A surface made of small, glycine-rich loops beside a helix poses an awkward chemical problem. The loops offer mostly backbone, while the helix mixes greasy side chains with a charged lysine, and a binder has to accommodate both. The target here, an NlpC/P60 family protein from Micrococcales, presented such a site to an antibody Fv.

Target sequence: MVAPPNGNVVQTAIAFARSQLGKPYVLGGAGPNTWDCSGLTMKAYAYAGVYIGAHSVNDQYYTARNKGQLVSYGAKQAGDLIFWGSGPGDFYHVGIYIGNGQMIAAPTEGDVVKVQSVWGSPWSQVARPSA

Starting Fv: VH: QVQLVQSGAEVKKPGSSVKVSCKASGYTFTSYQIHWVRQAPGQGLEWIGYIIPRSGYTEYNQKFKDKATITADESTNTAYMELSSLRSEDTAVYYCAREYLALEYWGQGTLVTVSS VL: DIQMTQSPSTLSASVGDRVTITCSASSSVPYVHWYQQKPGKAPKLLIYTTSNLQSGVPARFSGSGSGTEFTLTISSLQPDDFATYYCHQDVSSPLTFGQGTKVEVK

The predicted pose of the binder on its target:
Amino acid sequence: MVAPPNGNVVQTAIAFARSQLGKPYVLGGAGPNTWDCSGLTMKAYAYAGVYIGAHSVNDQYYTARNKGQLVSYGAKQAGDLIFWGSGPGDFYHVGIYIGNGQMIAAPTEGDVVKVQSVWGSPWSQVARPSA
Amino acid sequence: QVQLVQSGAEVKKPGSSVKVSCKASGYTFTSYQIHWVRQAPGQGLEWIGYIIPRSGYTEYNQKFKDKATITADESTNTAYMELSSLRSEDTAVYYCAREYLALEYWGQGTLVTVSS
Amino acid sequence: DIQMTQSPSTLSASVGDRVTITCSASSSVPYVHWYQQKPGKAPKLLIYTTSNLQSGVPARFSGSGSGTEFTLTISSLQPDDFATYYCHQDVSSPLTFGQGTKVEVK
Repeated sequence: MVAPPNGNVVQTAIAFARSQLGKPYVLGGAGPNTWDCSGLTMKAYAYAGVYIGAHSVNDQYYTARNKGQLVSYGAKQAGDLIFWGSGPGDFYHVGIYIGNGQMIAAPTEGDVVKVQSVWGSPWSQVARPSA
Repeated sequence: QVQLVQSGAEVKKPGSSVKVSCKASGYTFTSYQIHWVRQAPGQGLEWIGYIIPRSGYTEYNQKFKDKATITADESTNTAYMELSSLRSEDTAVYYCAREYLALEYWGQGTLVTVSS
Repeated sequence: DIQMTQSPSTLSASVGDRVTITCSASSSVPYVHWYQQKPGKAPKLLIYTTSNLQSGVPARFSGSGSGTEFTLTISSLQPDDFATYYCHQDVSSPLTFGQGTKVEVK
């Protein structure tokens, strides 16, 4: 059983991510002007005072697993990290869920930080760093 | 443990160039930005620029855009900064630093002295 | 460019004093970082994102502020705290440091 999300942490992390909307994706980016997917999640939660792992999607998954912060995808809530890939060690993308089927993510080269619908087939667990 | 070890002090003549190295260990080199910061004698800290080693993407303080060239070598986990057309006002300690949230890990600094 | 202006430039204090250093940004920033530097040494991160202590930093250090005004406070100055302190913003290029505040023995 994972603790419920901390509303202050969630609001703060999402607000940071929103302030980055429109900034370009660059692989390896962690701000201020360019982002990749795990750089954005890392800095958003760090701004909220929460360490979520290194600048690596897999490290962020493992950090959440080690802290007991993984939750079923079907129970996702705003602030949760959504993962894509074939499993631990092979994740390639992460976004911050903001509710109503939407997320903020730095999606891929040639694109920008944006709000978008959760797409494809996300991993069966989400991470809840605010818990 | 994260370490950044810089090349040794340099004494250079005006008009020459210098290349300072910053060898990283203890983390995945390609996952983090490396920044360069200078400090002239008796002065404060001044940001020069950074590189993202995996992509080679760089960003420079406009003040240094024609002075400094930042590169990285993934095979040796080493970042470099070359300073060209050296002048006496380029005399400073030059630091590399790794960013996670802020600049948490710093090299020991490299004194570059430019005198005739 | 966002200028970071620290006050005071130099501060004379005794062990045990409460020390407050201010950092003023020329336009609003969501947070600042604070660094400590001793002569001949590289800067050391003390506080990230305004108020979060870096691992290993003593609890007597604290940070606060928002918008354009930020402070670093040392609740009871210790001998190890005589140093120069810098605030830093990394949200807008060029990244900028304050000019520094030297805390020295009274």

All structures and outcomes were computed, with each predicted complex judged at its interface, and none was measured. Numbering runs sequentially along each chain. Antibody residues are labelled VH or VL, and unlabelled residues belong to the target.

In the starting model, VH CDR-H1 and CDR-H2 faced the loop from V26 to T34, with VH Y32 reaching H55. CDR-H3 and VL CDR-L1 met the helix bearing K43, A46 and Y47. Each mutant was compared with the baseline, meaning the best design up to that point.

The first mutant combined VH Y32I and VH Y57V, and predicted affinity rose. In CDR-H1, the tyrosine had lain against H55 and hydrogen-bonded to its backbone, whereas isoleucine made no lasting contact. In CDR-H2, valine kept the packing on V26 but gave up T34. Meanwhile VH Q33 gained packing and a backbone hydrogen bond at A30. Smaller side chains may have let the target loop settle closer, though neither mutation could be credited alone. Both entered the baseline.

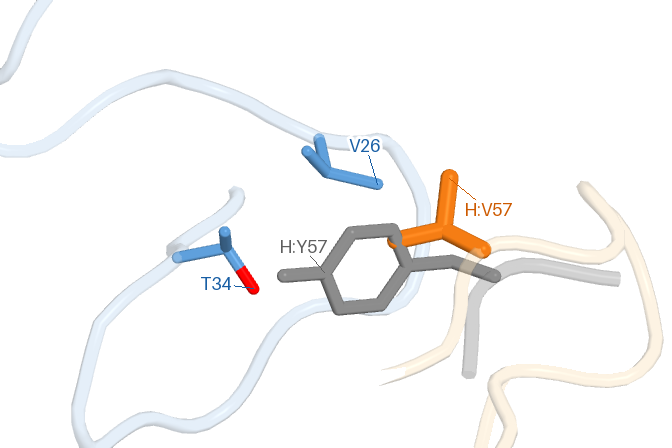
VH Y57V beside V26 and T34, with the old side chain gray, the new one orange and target residues blue, as in all close-ups. In every panel, a dashed line is a polar contact in that particular model; a bond that most other predictions lack is treated as absent in the text.

Pairing VH Q33K with VL P30L brought a large predicted loss. The complex could no longer be modelled with confidence, so new contacts could not be read. The glutamine had hydrogen-bonded to the A30 backbone, and the CDR-L1 proline had rested on Y47. Lysine cannot accept a hydrogen bond as an amide can, and it adds a charge, but either mutation could have been responsible.

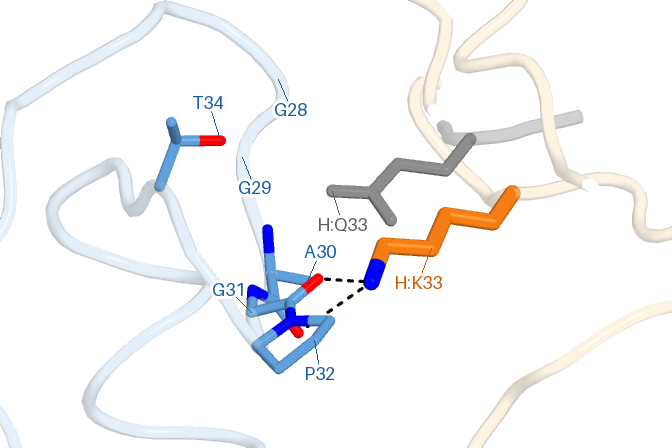
VH Q33K near the target loop from G28 to P32, and T34.

With VL S93Y alone, predicted affinity fell sharply. This CDR-L3 serine had only grazed P32 and N33, and the tyrosine version had no reliable pose. Perhaps the ring did not fit, since a light contact need not mean spare room.

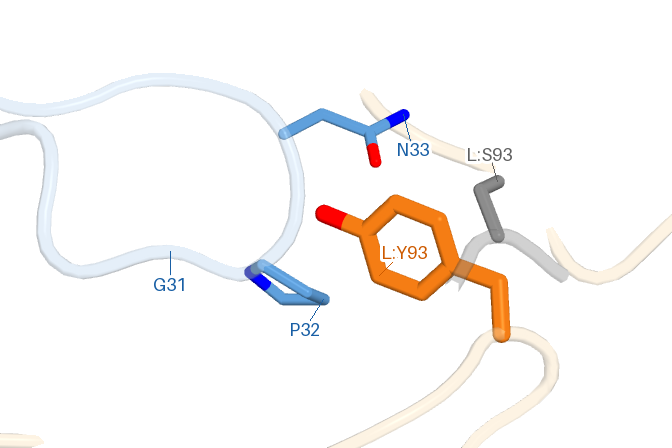
VL S93Y near G31, P32 and N33.

VH L101T together with VL T49S gave a predicted loss. The CDR-H3 leucine had packed against K43, while threonine merely brushed M42, K43, Y51 and A54. In CDR-L2, serine retained only a trace of the packing on A46. Both mutations removed nonpolar surface facing the helix, a plausible shared cause.

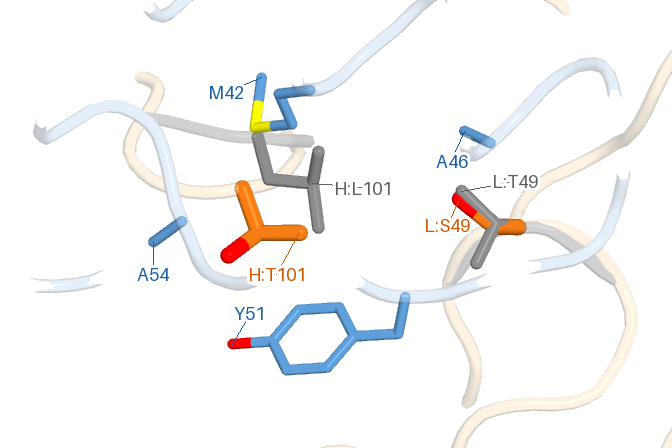
VH L101T and VL T49S near M42, A46, Y51 and A54, with the old binder laid onto the new pose.

Predicted affinity also fell for VH V57D. Aspartate still touched V26, but VH Q33 lost its hydrogen bond and packing at A30. A carboxylate is costly to strip of water beside a nonpolar side chain, and it may have shifted the neighbouring contacts. Valine stayed.

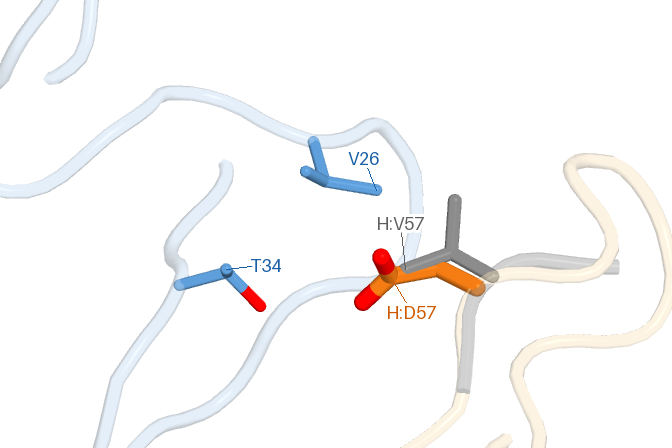
VH V57D beside V26 and T34.

The combination of VH E99W and VL S92Y produced a steep predicted loss. The CDR-H3 glutamate had formed a salt bridge with K43, and the CDR-L3 serine had just reached P32. No trustworthy pose emerged. Lost charge pairing and crowding by the new rings were both possible explanations.

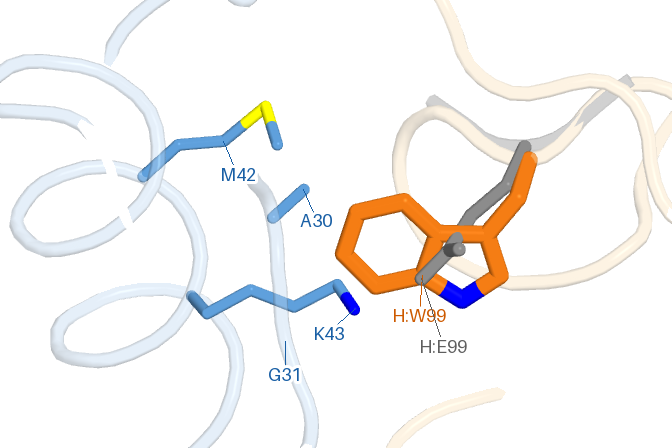
VH E99W near A30, G31, M42 and K43, with the mutant laid onto the earlier design's pose.

When VH I52S was joined by VH E59Q, predicted affinity dropped far below the baseline. These CDR-H2 residues had held the target loop, isoleucine by covering V26 and G28, glutamate by hydrogen-bonding to N33. Serine offers little packing surface, and glutamine lacks the charge that can strengthen such a bond. The pose was too uncertain to show what replaced those contacts.

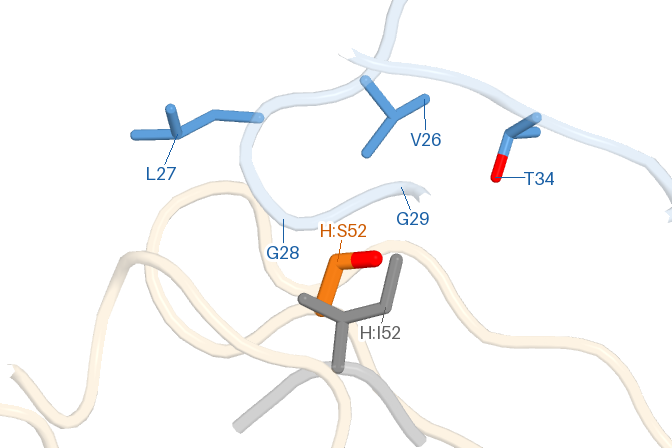
VH I52S near V26, L27, G28, G29 and T34.

VL V91N caused a large predicted loss by itself, leaving no dependable pose. The valine, in CDR-L3, had scarcely touched P32, so its target contacts did not explain the result. It may have helped to hold its own loop in shape.

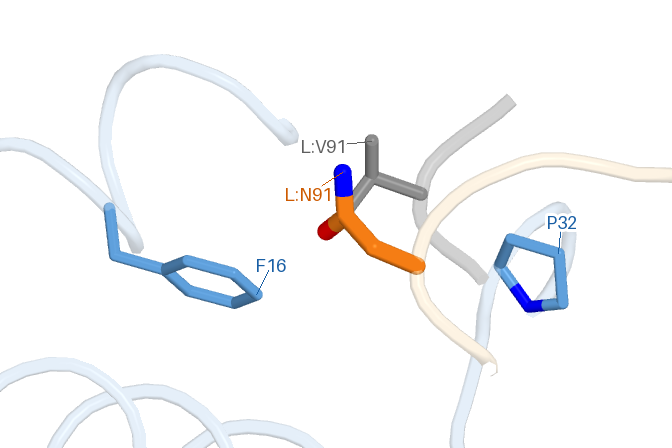
VL V91N near F16 and P32.

Predicted affinity fell heavily with VL Y31A and VL L95K. The CDR-L1 tyrosine had packed on Y47 and the CDR-L3 leucine on P32. Alanine removed a ring, and lysine put a charge where a hydrocarbon had met proline. Either could have hurt, and the model was too uncertain to say more.

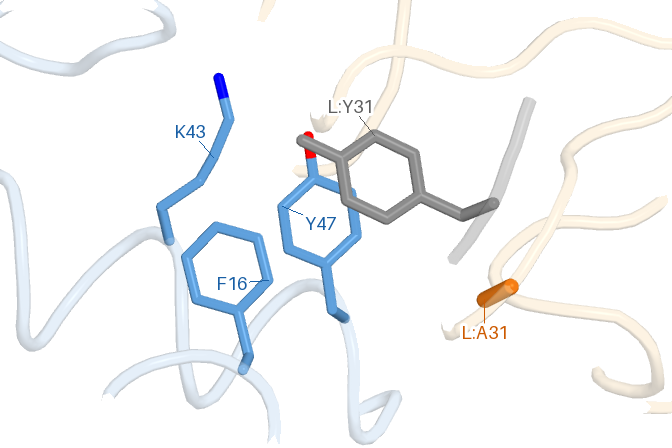
VL Y31A near F16, K43 and Y47.

The framework mutation VL Y48W yielded a predicted gain. Tyrosine had made no sustained contact, but tryptophan reached A46 and G49 at the end of the helix. Such small residues leave a shallow surface that a broad, flat indole can plausibly cover. Elsewhere, VH I32 picked up H55 and VH I52 let go of V26. The baseline now included this tryptophan.

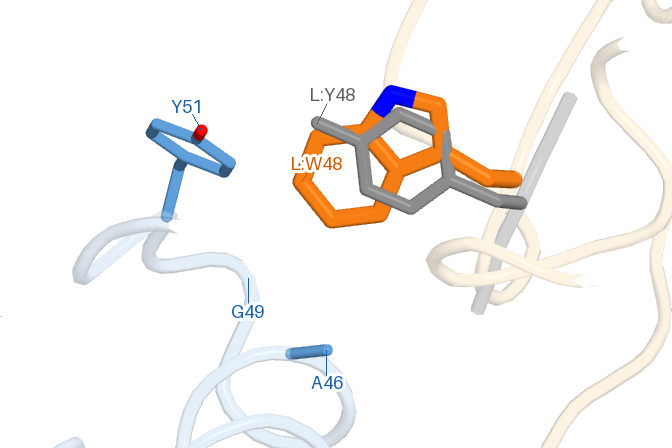
VL Y48W beside A46, G49 and Y51.

For VH L101M with VL T49N, the predicted loss was large, and the binder could not be placed confidently. In the baseline, the leucine had packed on M42 and A46, while the threonine both packed on A46 and hydrogen-bonded to its backbone. With the earlier mutant at these positions, this suggested that shape mattered as well as polarity, although neither position was ever changed alone.

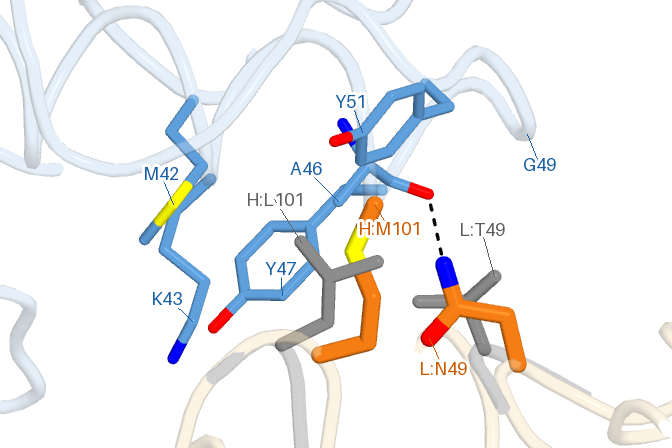
VH L101M and VL T49N near M42, K43, A46, Y47, G49 and Y51.

VH Y100G raised predicted affinity greatly. The CDR-H3 tyrosine had leaned on A54, whereas glycine only skimmed M42 and K43. The larger changes lay nearby. VH E99 gave up its salt bridge with K43, packed on A30 and hydrogen-bonded to H55. VH Q33 exchanged its backbone hydrogen bonds at A30 and G31 for bonding to G28. Removing the ring, or freeing the backbone, probably let these neighbours find a better fit. Glycine was carried forward.

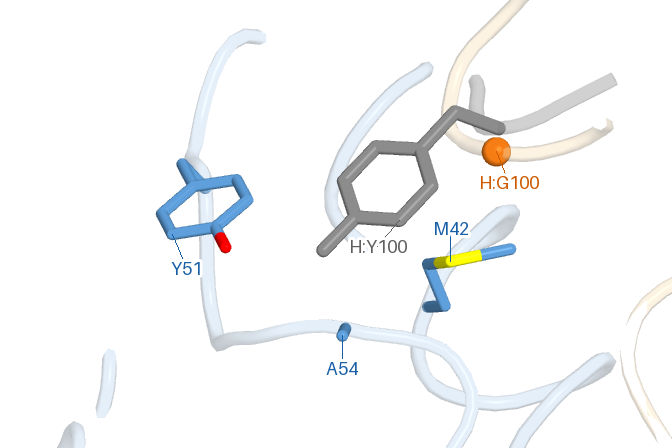
VH Y100G near M42, Y51 and A54.

A predicted gain followed from VH S55N with VL P30W. The CDR-H2 serine had lacked a stable contact, and the longer asparagine hydrogen-bonded to the L27 backbone. Tryptophan kept proline's contact with Y47 and extended onto F16 and S19 of another helix. An amide suits exposed backbone and an indole suits an aromatic patch, so both may have contributed. Both joined the baseline.

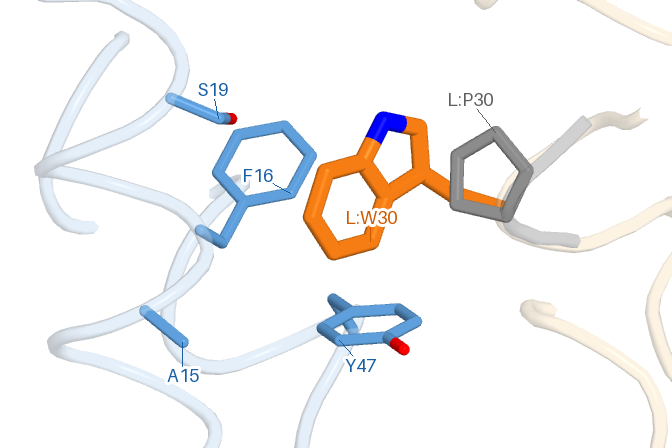
VL P30W beside A15, F16, S19 and Y47.

VH Y50H and VL D90M together sent predicted affinity sharply down. The CDR-H2 tyrosine had lightly touched T34, and histidine held no contact. The CDR-L3 aspartate had formed a salt bridge with K43, while methionine only grazed P32. VH E99 returned to K43, abandoning A30 and H55. New packing by VH R54 on L27 and VH L101 on M42 did not compensate. The aspartate may have freed VH E99 by satisfying the lysine, though its effect was not isolated.

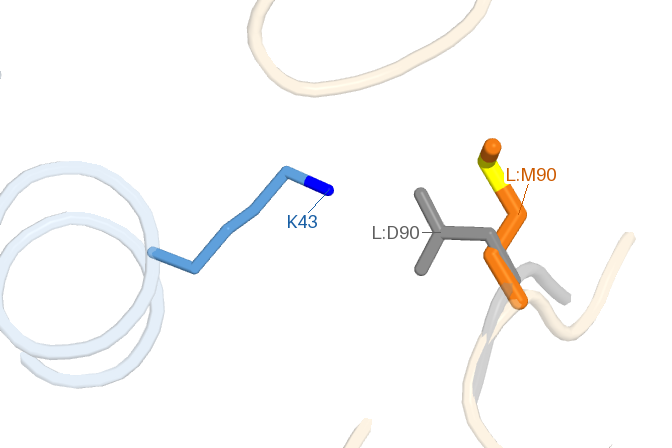
VL D90M beside K43.

With VL Y31T and VL W48F, predicted affinity fell. Threonine still packed on Y47, but phenylalanine lost the indole's coverage of A46, G49, V50 and Y51. The backbone hydrogen bond from VL T49 to A46 also went, as did packing by VL N52 on G49 and VH E99 on H55. VL D90 and VL V91 gained contacts with Y47, and VH L101 with M42, without making up the difference. Like tyrosine before it, phenylalanine seemed too small to reach this patch, although VL Y31T may have shared in the loss.

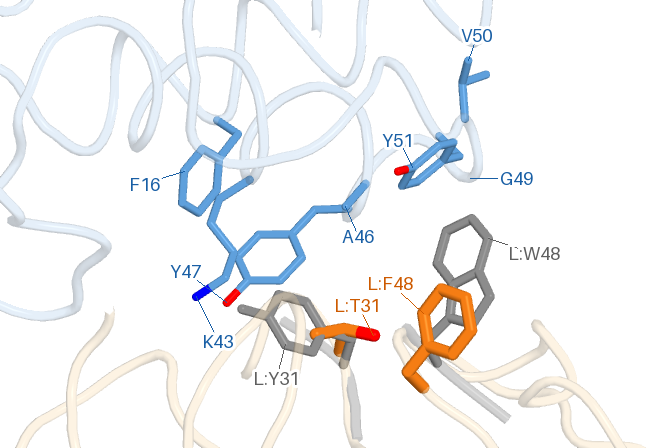
VL W48F and VL Y31T near F16, K43, A46, Y47, G49, V50 and Y51.

The best design overall carried VH Y32I, VH S55N, VH Y57V, VH Y100G, VL P30W and VL Y48W. Its modelled interface was confident, and its predicted affinity was far above that of the starting Fv.

Final Fv: VH: QVQLVQSGAEVKKPGSSVKVSCKASGYTFTSIQIHWVRQAPGQGLEWIGYIIPRNGVTEYNQKFKDKATITADESTNTAYMELSSLRSEDTAVYYCAREGLALEYWGQGTLVTVSS VL: DIQMTQSPSTLSASVGDRVTITCSASSSVWYVHWYQQKPGKAPKLLIWTTSNLQSGVPARFSGSGSGTEFTLTISSLQPDDFATYYCHQDVSSPLTFGQGTKVEVK

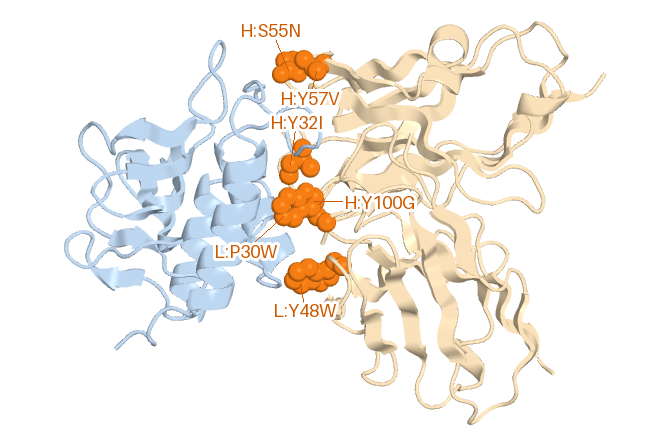
The whole final complex, with the target pale blue, the binder pale orange and side chains that differ from the start as orange spheres.

Along the target loop, the predictions favored hydrogen-bonding side chains: VH Q33 and VH N55 for the backbone of G28 and L27, and VH E59 for N33. They favored aliphatic packing around these, from VH I52 on L27 and G28, VH V57 on V26 and VL L95 on P32. On the helical side, they favored broad aromatics, with VL W48 over A46 and G49 to Y51, VL W30 over F16 and Y47, and VL Y31 beside Y47, while VL T49 supplied packing and a backbone hydrogen bond at A46. Between these regions, the favored arrangement had VL D90 pairing with K43, VH L101 bonding to K43 through its backbone and packing on Y51, and glycine at VH 100 beside a VH E99 that reached H55.

Single mutations argued against charge at VH 57, a ring at VH 100 or VL 93, and asparagine at VL 91. Paired mutations warned, less directly, against stripping nonpolar surface from the helix contacts or removing the acid that met K43.